Interviewer: The target is an integrase core domain protein from Acinetobacter, possibly just one domain of it: MDRQFTVTQPNKVWTTDITYIRTKQGWLYLCVMLDLFSRRIVGWQTSHRIDRQLVCDTFNYAMARQGYPTGVMVHSDQGSQYFSRDFRALLLTNDCTQSMSRSLAQYTAHVGIMQ

The starting binder is a nanobody: QVQLQESGGGLVQAGGSLRLSCAASGNILYNDLMGWYRQAPGKERELVAGILDDGSAFYADSVKGRFTISRDNAKNTVYLQMNSLKPEDTAVYYCAVFRLGGFRRLDEADYWGQGTQVTVSS

Here is the predicted structure of the unmutated complex.
Amino acid sequence: MDRQFTVTQPNKVWTTDITYIRTKQGWLYLCVMLDLFSRRIVGWQTSHRIDRQLVCDTFNYAMARQGYPTGVMVHSDQGSQYFSRDFRALLLTNDCTQSMSRSLAQYTAHVGIMQ
Amino acid sequence: QVQLQESGGGLVQAGGSLRLSCAASGNILYNDLMGWYRQAPGKERELVAGILDDGSAFYADSVKGRFTISRDNAKNTVYLQMNSLKPEDTAVYYCAVFRLGGFRRLDEADYWGQGTQVTVSS
Repeated sequence: MDRQFTVTQPNKVWTTDITYIRTKQGWLYLCVMLDLFSRRIVGWQTSHRIDRQLVCDTFNYAMARQGYPTGVMVHSDQGSQYFSRDFRALLLTNDCTQSMSRSLAQYTAHVGIMQ
Repeated sequence: QVQLQESGGGLVQAGGSLRLSCAASGNILYNDLMGWYRQAPGKERELVAGILDDGSAFYADSVKGRFTISRDNAKNTVYLQMNSLKPEDTAVYYCAVFRLGGFRRLDEADYWGQGTQVTVSS
């Protein structure tokens, strides 16, 4: 259950999440990757689109800043950007894995965007 | 619990400068996004600037090049240096904190200050 996110070392589990920031010109999306052990943001990117490029760029930035660790599990909600072929291939190429869970908070945020 | 106290607002002539401060107290996390929003009468709050714990900053297009956000992590204080002020910058300015990475997706900040009035006369 929630016990699967108890980690004892950095760069074993990164959680990733998107924060929606209202601007005059629409939404600005801040994608972050948070190391679950240290609770530090290991990578971030902004974009006006929630797409595969945003999450891939965030992961690549995090990998570079952390020295390209292997065996990282990246945990996210079930958003379509995380199901992309490009993102899955990127994780595989870096010897990393993916985990996804349902999130009612993510559903509420997606409904707000569509309005 | 986080409390935010803004200061530094006031009346200024167009072309002038002001520096806003936001002192944060309570349980501030170093991975919190801190920033400034503003709200003019009859309008919705809008982003002005945000800053991450490593000093990386982003700005609304309307203030880019004129405003600078900075952060003193030792004092848990965020600053907004506002130069070349225009009448369009007149608003109540709010300090804000977003808690990142918790899977709670709100389109608003988790904590807000009380606001400080900035008035730019022509």

Numbering is sequential along each chain, with no antibody scheme. What does the site look like?

Designer: It is a largely hydrophobic stretch of strands with charged residues around it. The binder's Phe58 lies against target Ile21 and Leu28, its Leu52 against Trp44, and its Leu100 against Val32 and Ile41. Its Asp54 and Glu44 form salt bridges with target Arg65 and Arg22. Every structure and every change in binding here is computed, not measured.

Interviewer: The first mutant combines Leu100 to Gln, Gly101 to Val and Arg105 to Leu, all in CDR3. Does that improve predicted binding, or is it a liability?

Designer: It's a predicted liability, so the start remains the incumbent, our best design so far. Leu100 covers target Val32 and Ile41, Gly101 grazes Asp17 and Leu34, and Arg105 has no steady partner. The mutant has no reliable placement. A polar glutamine may suit that greasy patch poorly, but the edits can't be separated.

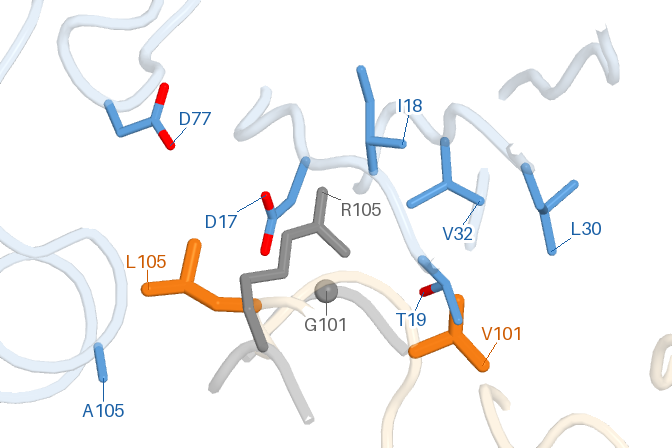
Arg105 to Leu and Gly101 to Val near target Asp17, Thr19 and Val32, with old side chains gray, new ones orange and target residues blue. Throughout, dashed lines are the polar contacts of just the one model drawn; a bond that most other predictions lack is treated as absent in the text.

Interviewer: Does Phe98 to Arg, in CDR3, retain, exceed or fall short of the incumbent's predicted binding?

Designer: It exceeds it in the prediction and is carried forward. Phenylalanine rests against target Thr19, whereas arginine hydrogen-bonds to the backbone of Tyr20. The binder's Leu47 also gains a backbone-to-backbone bond with target Arg22, while Glu46 reaches Thr23 and Phe58 reaches Leu30. Its Leu100 loses target Ile41, and Asp107 loses Trp27. I infer that this strand rewards hydrogen bonding to its backbone.

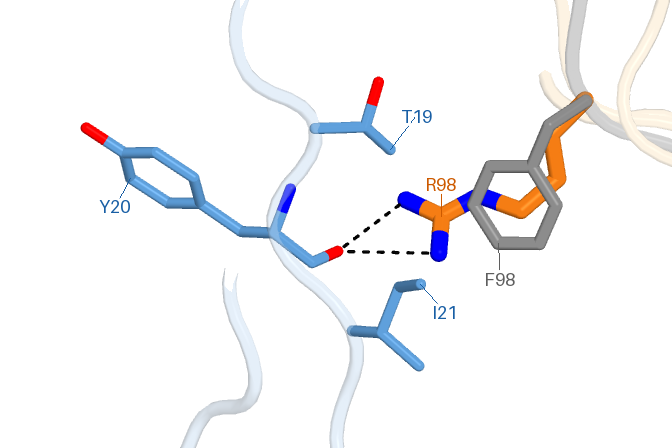
Phe98 to Arg beside target Thr19, Tyr20 and Ile21.

Interviewer: Does Asp54 to Trp, in CDR2, do anything to predicted binding at all?

Designer: Yes, it's predicted to weaken it greatly. Aspartate pairs with Arg65 on a target helix. Tryptophan is bulky and uncharged, so it cannot make that salt bridge, which may be why the mutant finds no convincing pose.

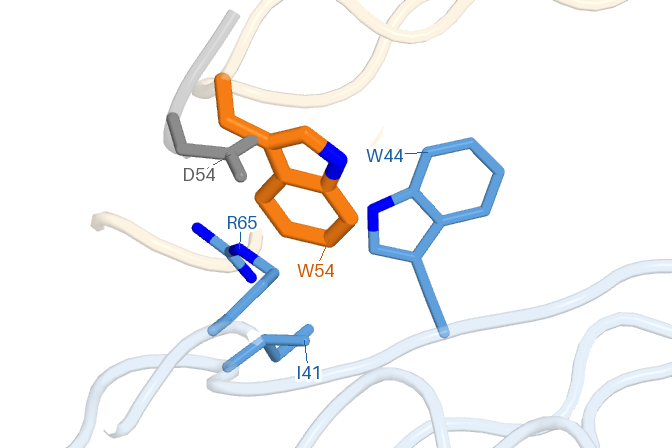
Asp54 to Trp near target Ile41, Trp44 and Arg65.

Interviewer: What happens to predicted affinity when Leu52 to Gly is introduced in CDR2?

Designer: Predicted affinity falls sharply. Leucine sits against target Ile41 and Trp44, and with glycine the binder can't be placed reliably. Removing the side chain probably leaves that hydrophobic surface uncovered and loosens the loop.

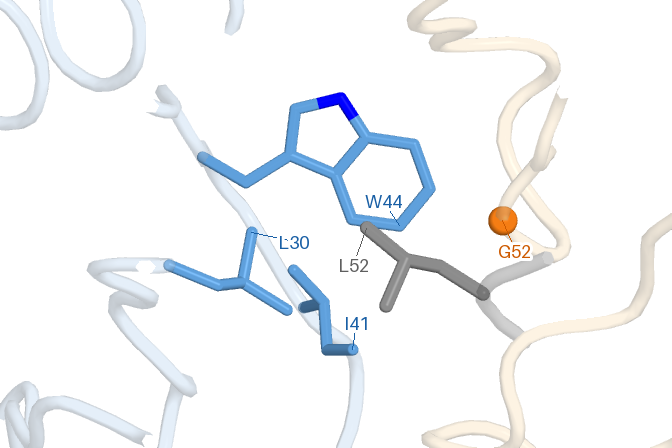
Leu52 to Gly near target Leu30, Ile41 and Trp44.

Interviewer: Is Gly102 to Ser, in CDR3, an improvement or a liability?

Designer: A large predicted liability. Glycine only brushes target Asp17, and the serine mutant has no dependable pose. So slight a contact doesn't explain it; perhaps the loop needs a backbone shape that glycine adopts more easily.

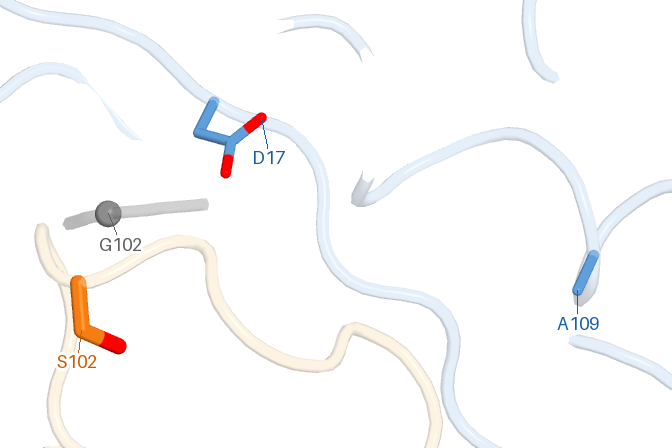
Gly102 to Ser near target Asp17 and Ala109.

Interviewer: How do Leu52 to Tyr, Gly102 to Asn and Phe103 to Tyr together compare with the incumbent?

Designer: They fall far short in predicted binding. In the incumbent, Leu52 meets target Ile41 and Trp44, Gly102 skims Asp17, and Phe103 skims Asp17, Asp77 and Leu104. The mutant's placement is uncertain. Losing Gly102 again is a plausible cause, as is bringing a hydroxyl to the hydrophobic patch at 52, but neither is isolated here.

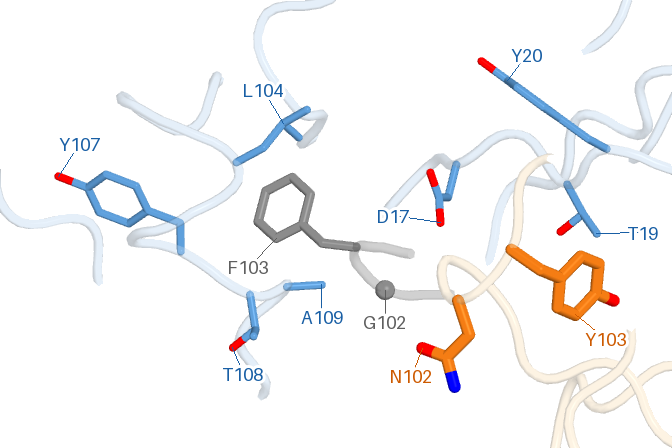
Phe103 to Tyr and Gly102 to Asn, laid onto the earlier design's pose, near target Asp17, Leu104 and Tyr107.

Interviewer: Does Arg98 to Lys make any difference?

Designer: Yes, it weakens modelled binding severely, leaving no trustworthy pose. Lysine keeps the charge, so charge alone seems insufficient. Arginine's longer reach and flat guanidinium group, with several hydrogen-bond donors, may be what suits the backbone of target Tyr20.

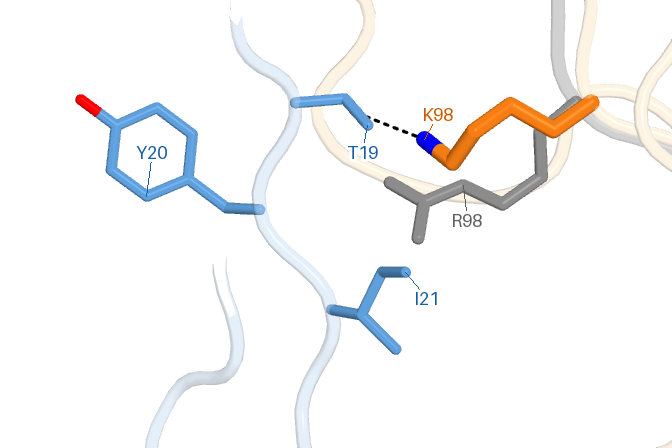
Arg98 to Lys beside target Thr19, Tyr20 and Ile21.

Interviewer: What happens to affinity with Leu33 to Val in CDR1, plus Leu52 to Phe and Asp54 to Ser?

Designer: Computed affinity drops steeply. The original residues touch target Leu30, the Ile41 and Trp44 patch, and Arg65, respectively, while the mutant has no settled position. Serine gives up the salt bridge and valine shortens a hydrophobic contact, but this mutant alone can't assign blame.

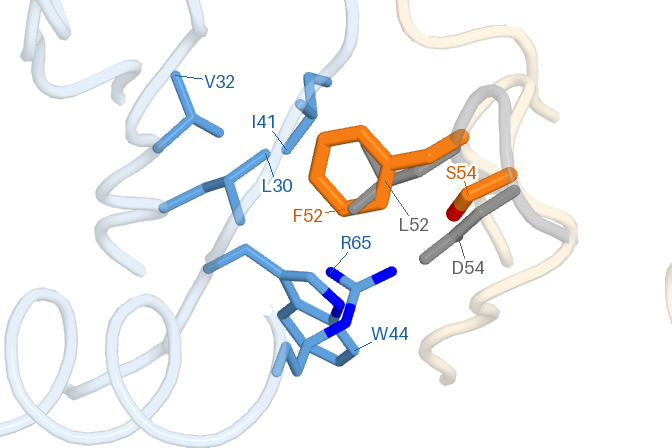
Leu52 to Phe and Asp54 to Ser, laid onto the earlier design's pose, near target Ile41, Trp44 and Arg65.

Interviewer: Do Tyr30 to Leu and Leu33 to Gly in CDR1, with Arg98 to Lys, help or hurt?

Designer: They're predicted to hurt badly. Tyr30 lies against target Arg40, Leu33 against Leu30, and Arg98 bonds to Tyr20, but no credible pose emerges for the mutant. Lys98 is already very costly alone, so we learn little about the CDR1 edits.

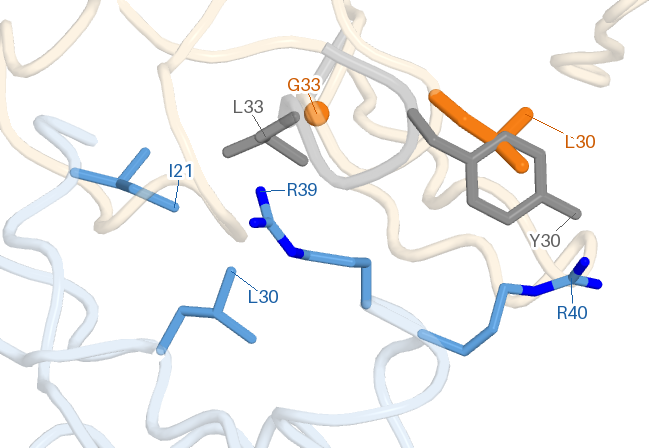
Tyr30 to Leu and Leu33 to Gly, laid onto the earlier design's pose, near target Leu30, Arg39 and Arg40.

Interviewer: Does Arg98 to Asn match, beat or trail the incumbent?

Designer: It trails far behind in predicted binding, with no clear placement. Asparagine can donate hydrogen bonds, but it is probably too short to reach target Tyr20. With the lysine result, that suggests both length and end group matter.

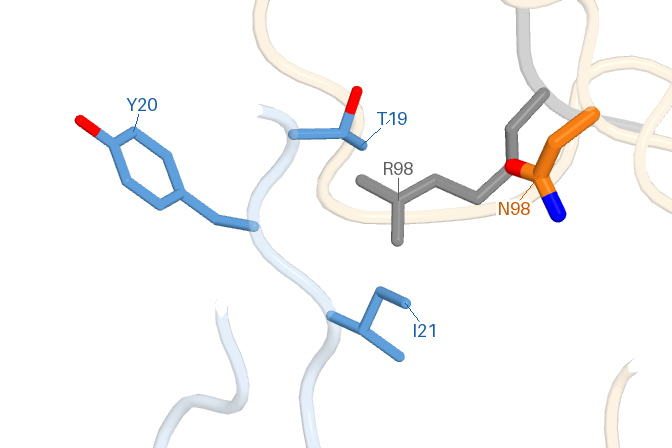
Arg98 to Asn beside target Thr19, Tyr20 and Ile21.

Interviewer: Does Leu52 to Phe do anything by itself?

Designer: Yes, it strengthens predicted binding, and this mutant becomes the incumbent. The ring keeps leucine's contacts with target Ile41 and Trp44 and adds Leu30, presumably filling the hydrophobic patch more fully. The binder's Arg98 gains a hydrogen bond to target Thr19 and its Glu44 settles against Arg22, though its Asn31 loses a bond to the backbone of Arg39. So the earlier triple containing Phe52 probably suffered from Val33, Ser54 or the combination.

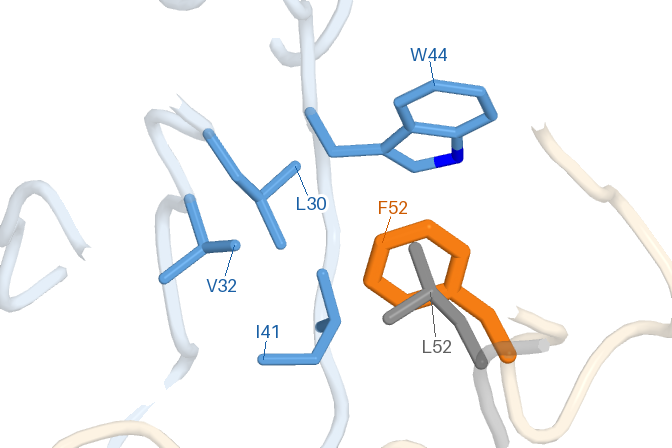
Leu52 to Phe among target Leu30, Val32, Ile41 and Trp44.

Interviewer: What happens to affinity with Asn31 to Gly, in CDR1?

Designer: Predicted affinity falls. Asparagine leans on target Leu34, while glycine makes a backbone-to-backbone hydrogen bond with Arg39 instead. The binder's Leu100 also picks up target Thr19. These gains apparently don't offset the lost side chain or the added flexibility.

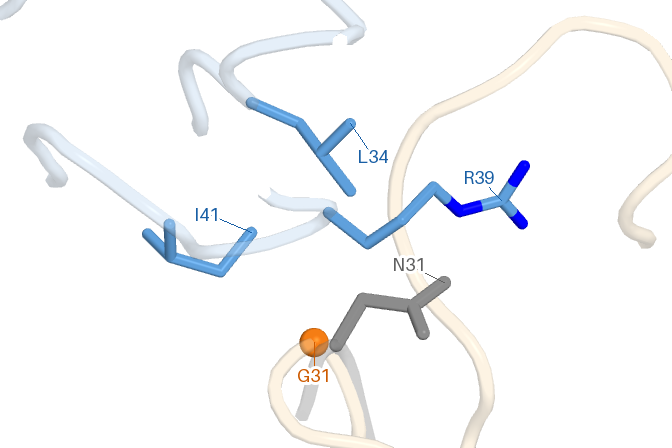
Asn31 to Gly near target Leu34, Arg39 and Ile41.

Interviewer: Is Leu100 to Phe an asset or a liability?

Designer: A major predicted liability. Leucine fits against target Val32 and Ile41, and the phenylalanine mutant can't be positioned with confidence. A ring suits that surface chemically, so I suspect it is hard to accommodate with the surrounding binder loops as they stand.

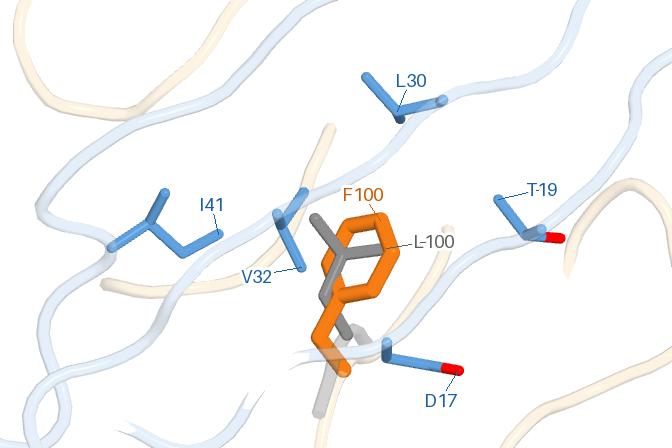
Leu100 to Phe near target Thr19, Val32 and Ile41.

Interviewer: Does Asp107 to Asn, in CDR3, retain the incumbent's binding, exceed it or fall short?

Designer: It falls far short in the prediction, and its pose is unresolved. Aspartate only grazes target Tyr20, so the contacts don't explain this. Asparagine is nearly the same size, which hints that the negative charge matters, perhaps in shaping CDR3.

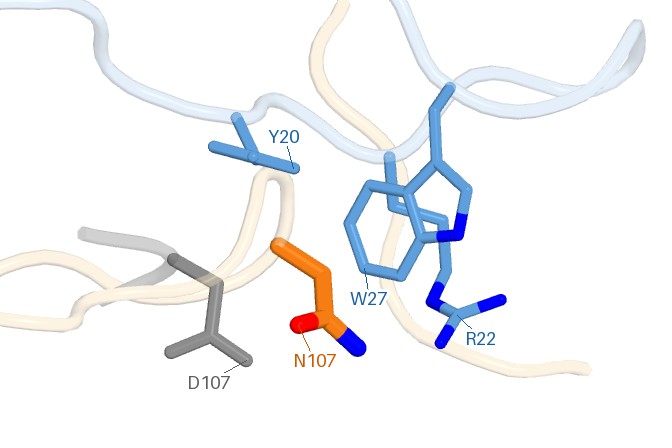
Asp107 to Asn, laid onto the earlier design's pose, near target Tyr20, Arg22 and Trp27.

Interviewer: And does Asp107 to Ile change anything?

Designer: Yes, predicted binding weakens drastically, again without a dependable pose. A hydrophobic side chain near target Tyr20 is no substitute. Both replacements remove the carboxylate, which fits the same tentative explanation.

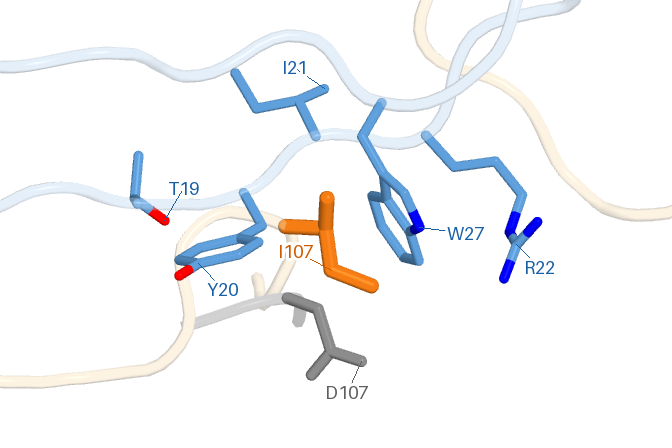
Asp107 to Ile, laid onto the earlier design's pose, near target Tyr20, Arg22 and Trp27.

Interviewer: What happens to affinity with Tyr30 to Arg, Asp54 to Arg and Phe58 to Tyr?

Designer: Modelled affinity plunges, and the placement becomes unreliable. Tyr30 lies on target Arg40 and Asp54 pairs with Arg65, so each new arginine would face a like charge. Phe58, in CDR2, nestles among target Ile21, Leu28, Leu30, Trp44 and Thr46, where a hydroxyl may be unwelcome. Any of these could contribute.

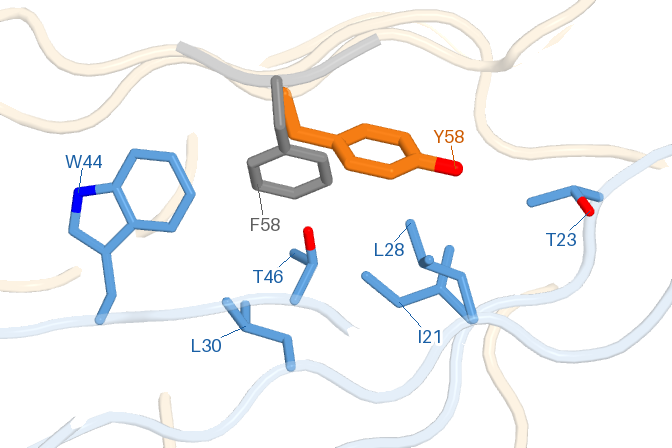
Phe58 to Tyr, laid onto the earlier design's pose, among target Ile21, Leu28, Leu30 and Trp44.

Interviewer: Do Asn31 to Gly, Leu100 to Phe and Gly101 to Ser together improve binding, or are they a liability?

Designer: They improve predicted binding, and all are kept. Position 31 trades its contact with target Leu34 for the backbone bond to Arg39. Phe100 holds Val32 and Ile41 and adds Thr19. Gly101 only brushes Leu34, whereas Ser101 bonds to Arg39 through its backbone. The binder's Phe52 also reaches target Val32, and its Phe103 reaches Phe5.

Gly31 and Phe100 each fare worse alone, so the edits appear interdependent. Perhaps glycine makes room for the ring while serine steadies the loop, but no single edit can take the credit.

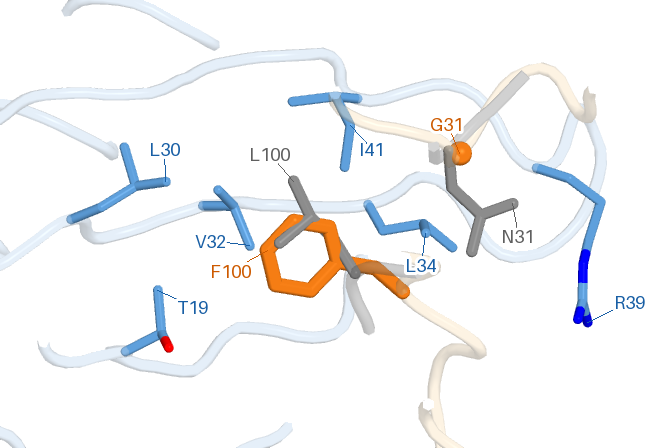
Leu100 to Phe and Asn31 to Gly near target Thr19, Val32, Arg39 and Ile41.

Interviewer: Which design comes out best overall?

Designer: That last mutant, carrying Asn31 to Gly, Leu52 to Phe, Phe98 to Arg, Leu100 to Phe and Gly101 to Ser. It is predicted to bind far better than the start, with moderate confidence in the interface.

Its sequence is: QVQLQESGGGLVQAGGSLRLSCAASGNILYGDLMGWYRQAPGKERELVAGIFDDGSAFYADSVKGRFTISRDNAKNTVYLQMNSLKPEDTAVYYCAVRRFSGFRRLDEADYWGQGTQVTVSS

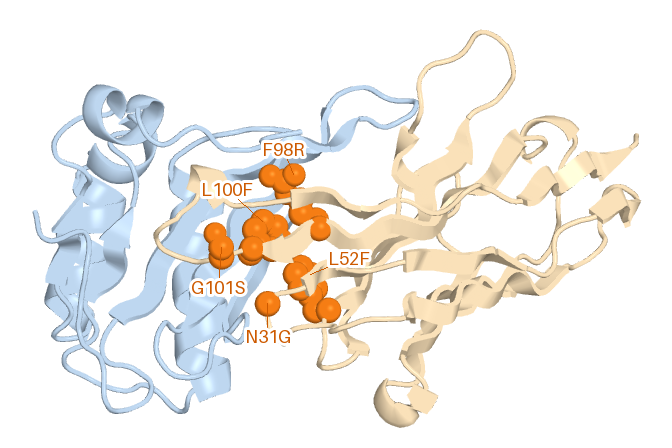
The whole final complex, with the target pale blue, the binder pale orange and side chains that differ from the start as orange spheres.

Interviewer: So what does this target want from a binder?

Designer: The predictions favor hydrophobic rings over its strands: Phe52 on target Leu30, Val32, Ile41 and Trp44, Phe58 around Ile21 and Leu28, and Phe100 on Thr19, Val32 and Ile41, the last only alongside Gly31 and Ser101.

Around that core, they favor backbone hydrogen bonds to target Arg22 and Arg39, and complementary charges. Binder Asp54 pairs with target Arg65, and in the final model Asp53 pairs with Arg40 and Arg105 with Asp17, though those last pairings aren't tested in isolation. Arginine is the best residue tried at binder position 98, although its bond to target Tyr20 is not evident in the final model.

The predictions argue against stripping the side chain from 52, giving up the acid at 54, or putting lysine or asparagine at 98. They also argue against replacing Gly102 or Asp107, however little those residues touch the target.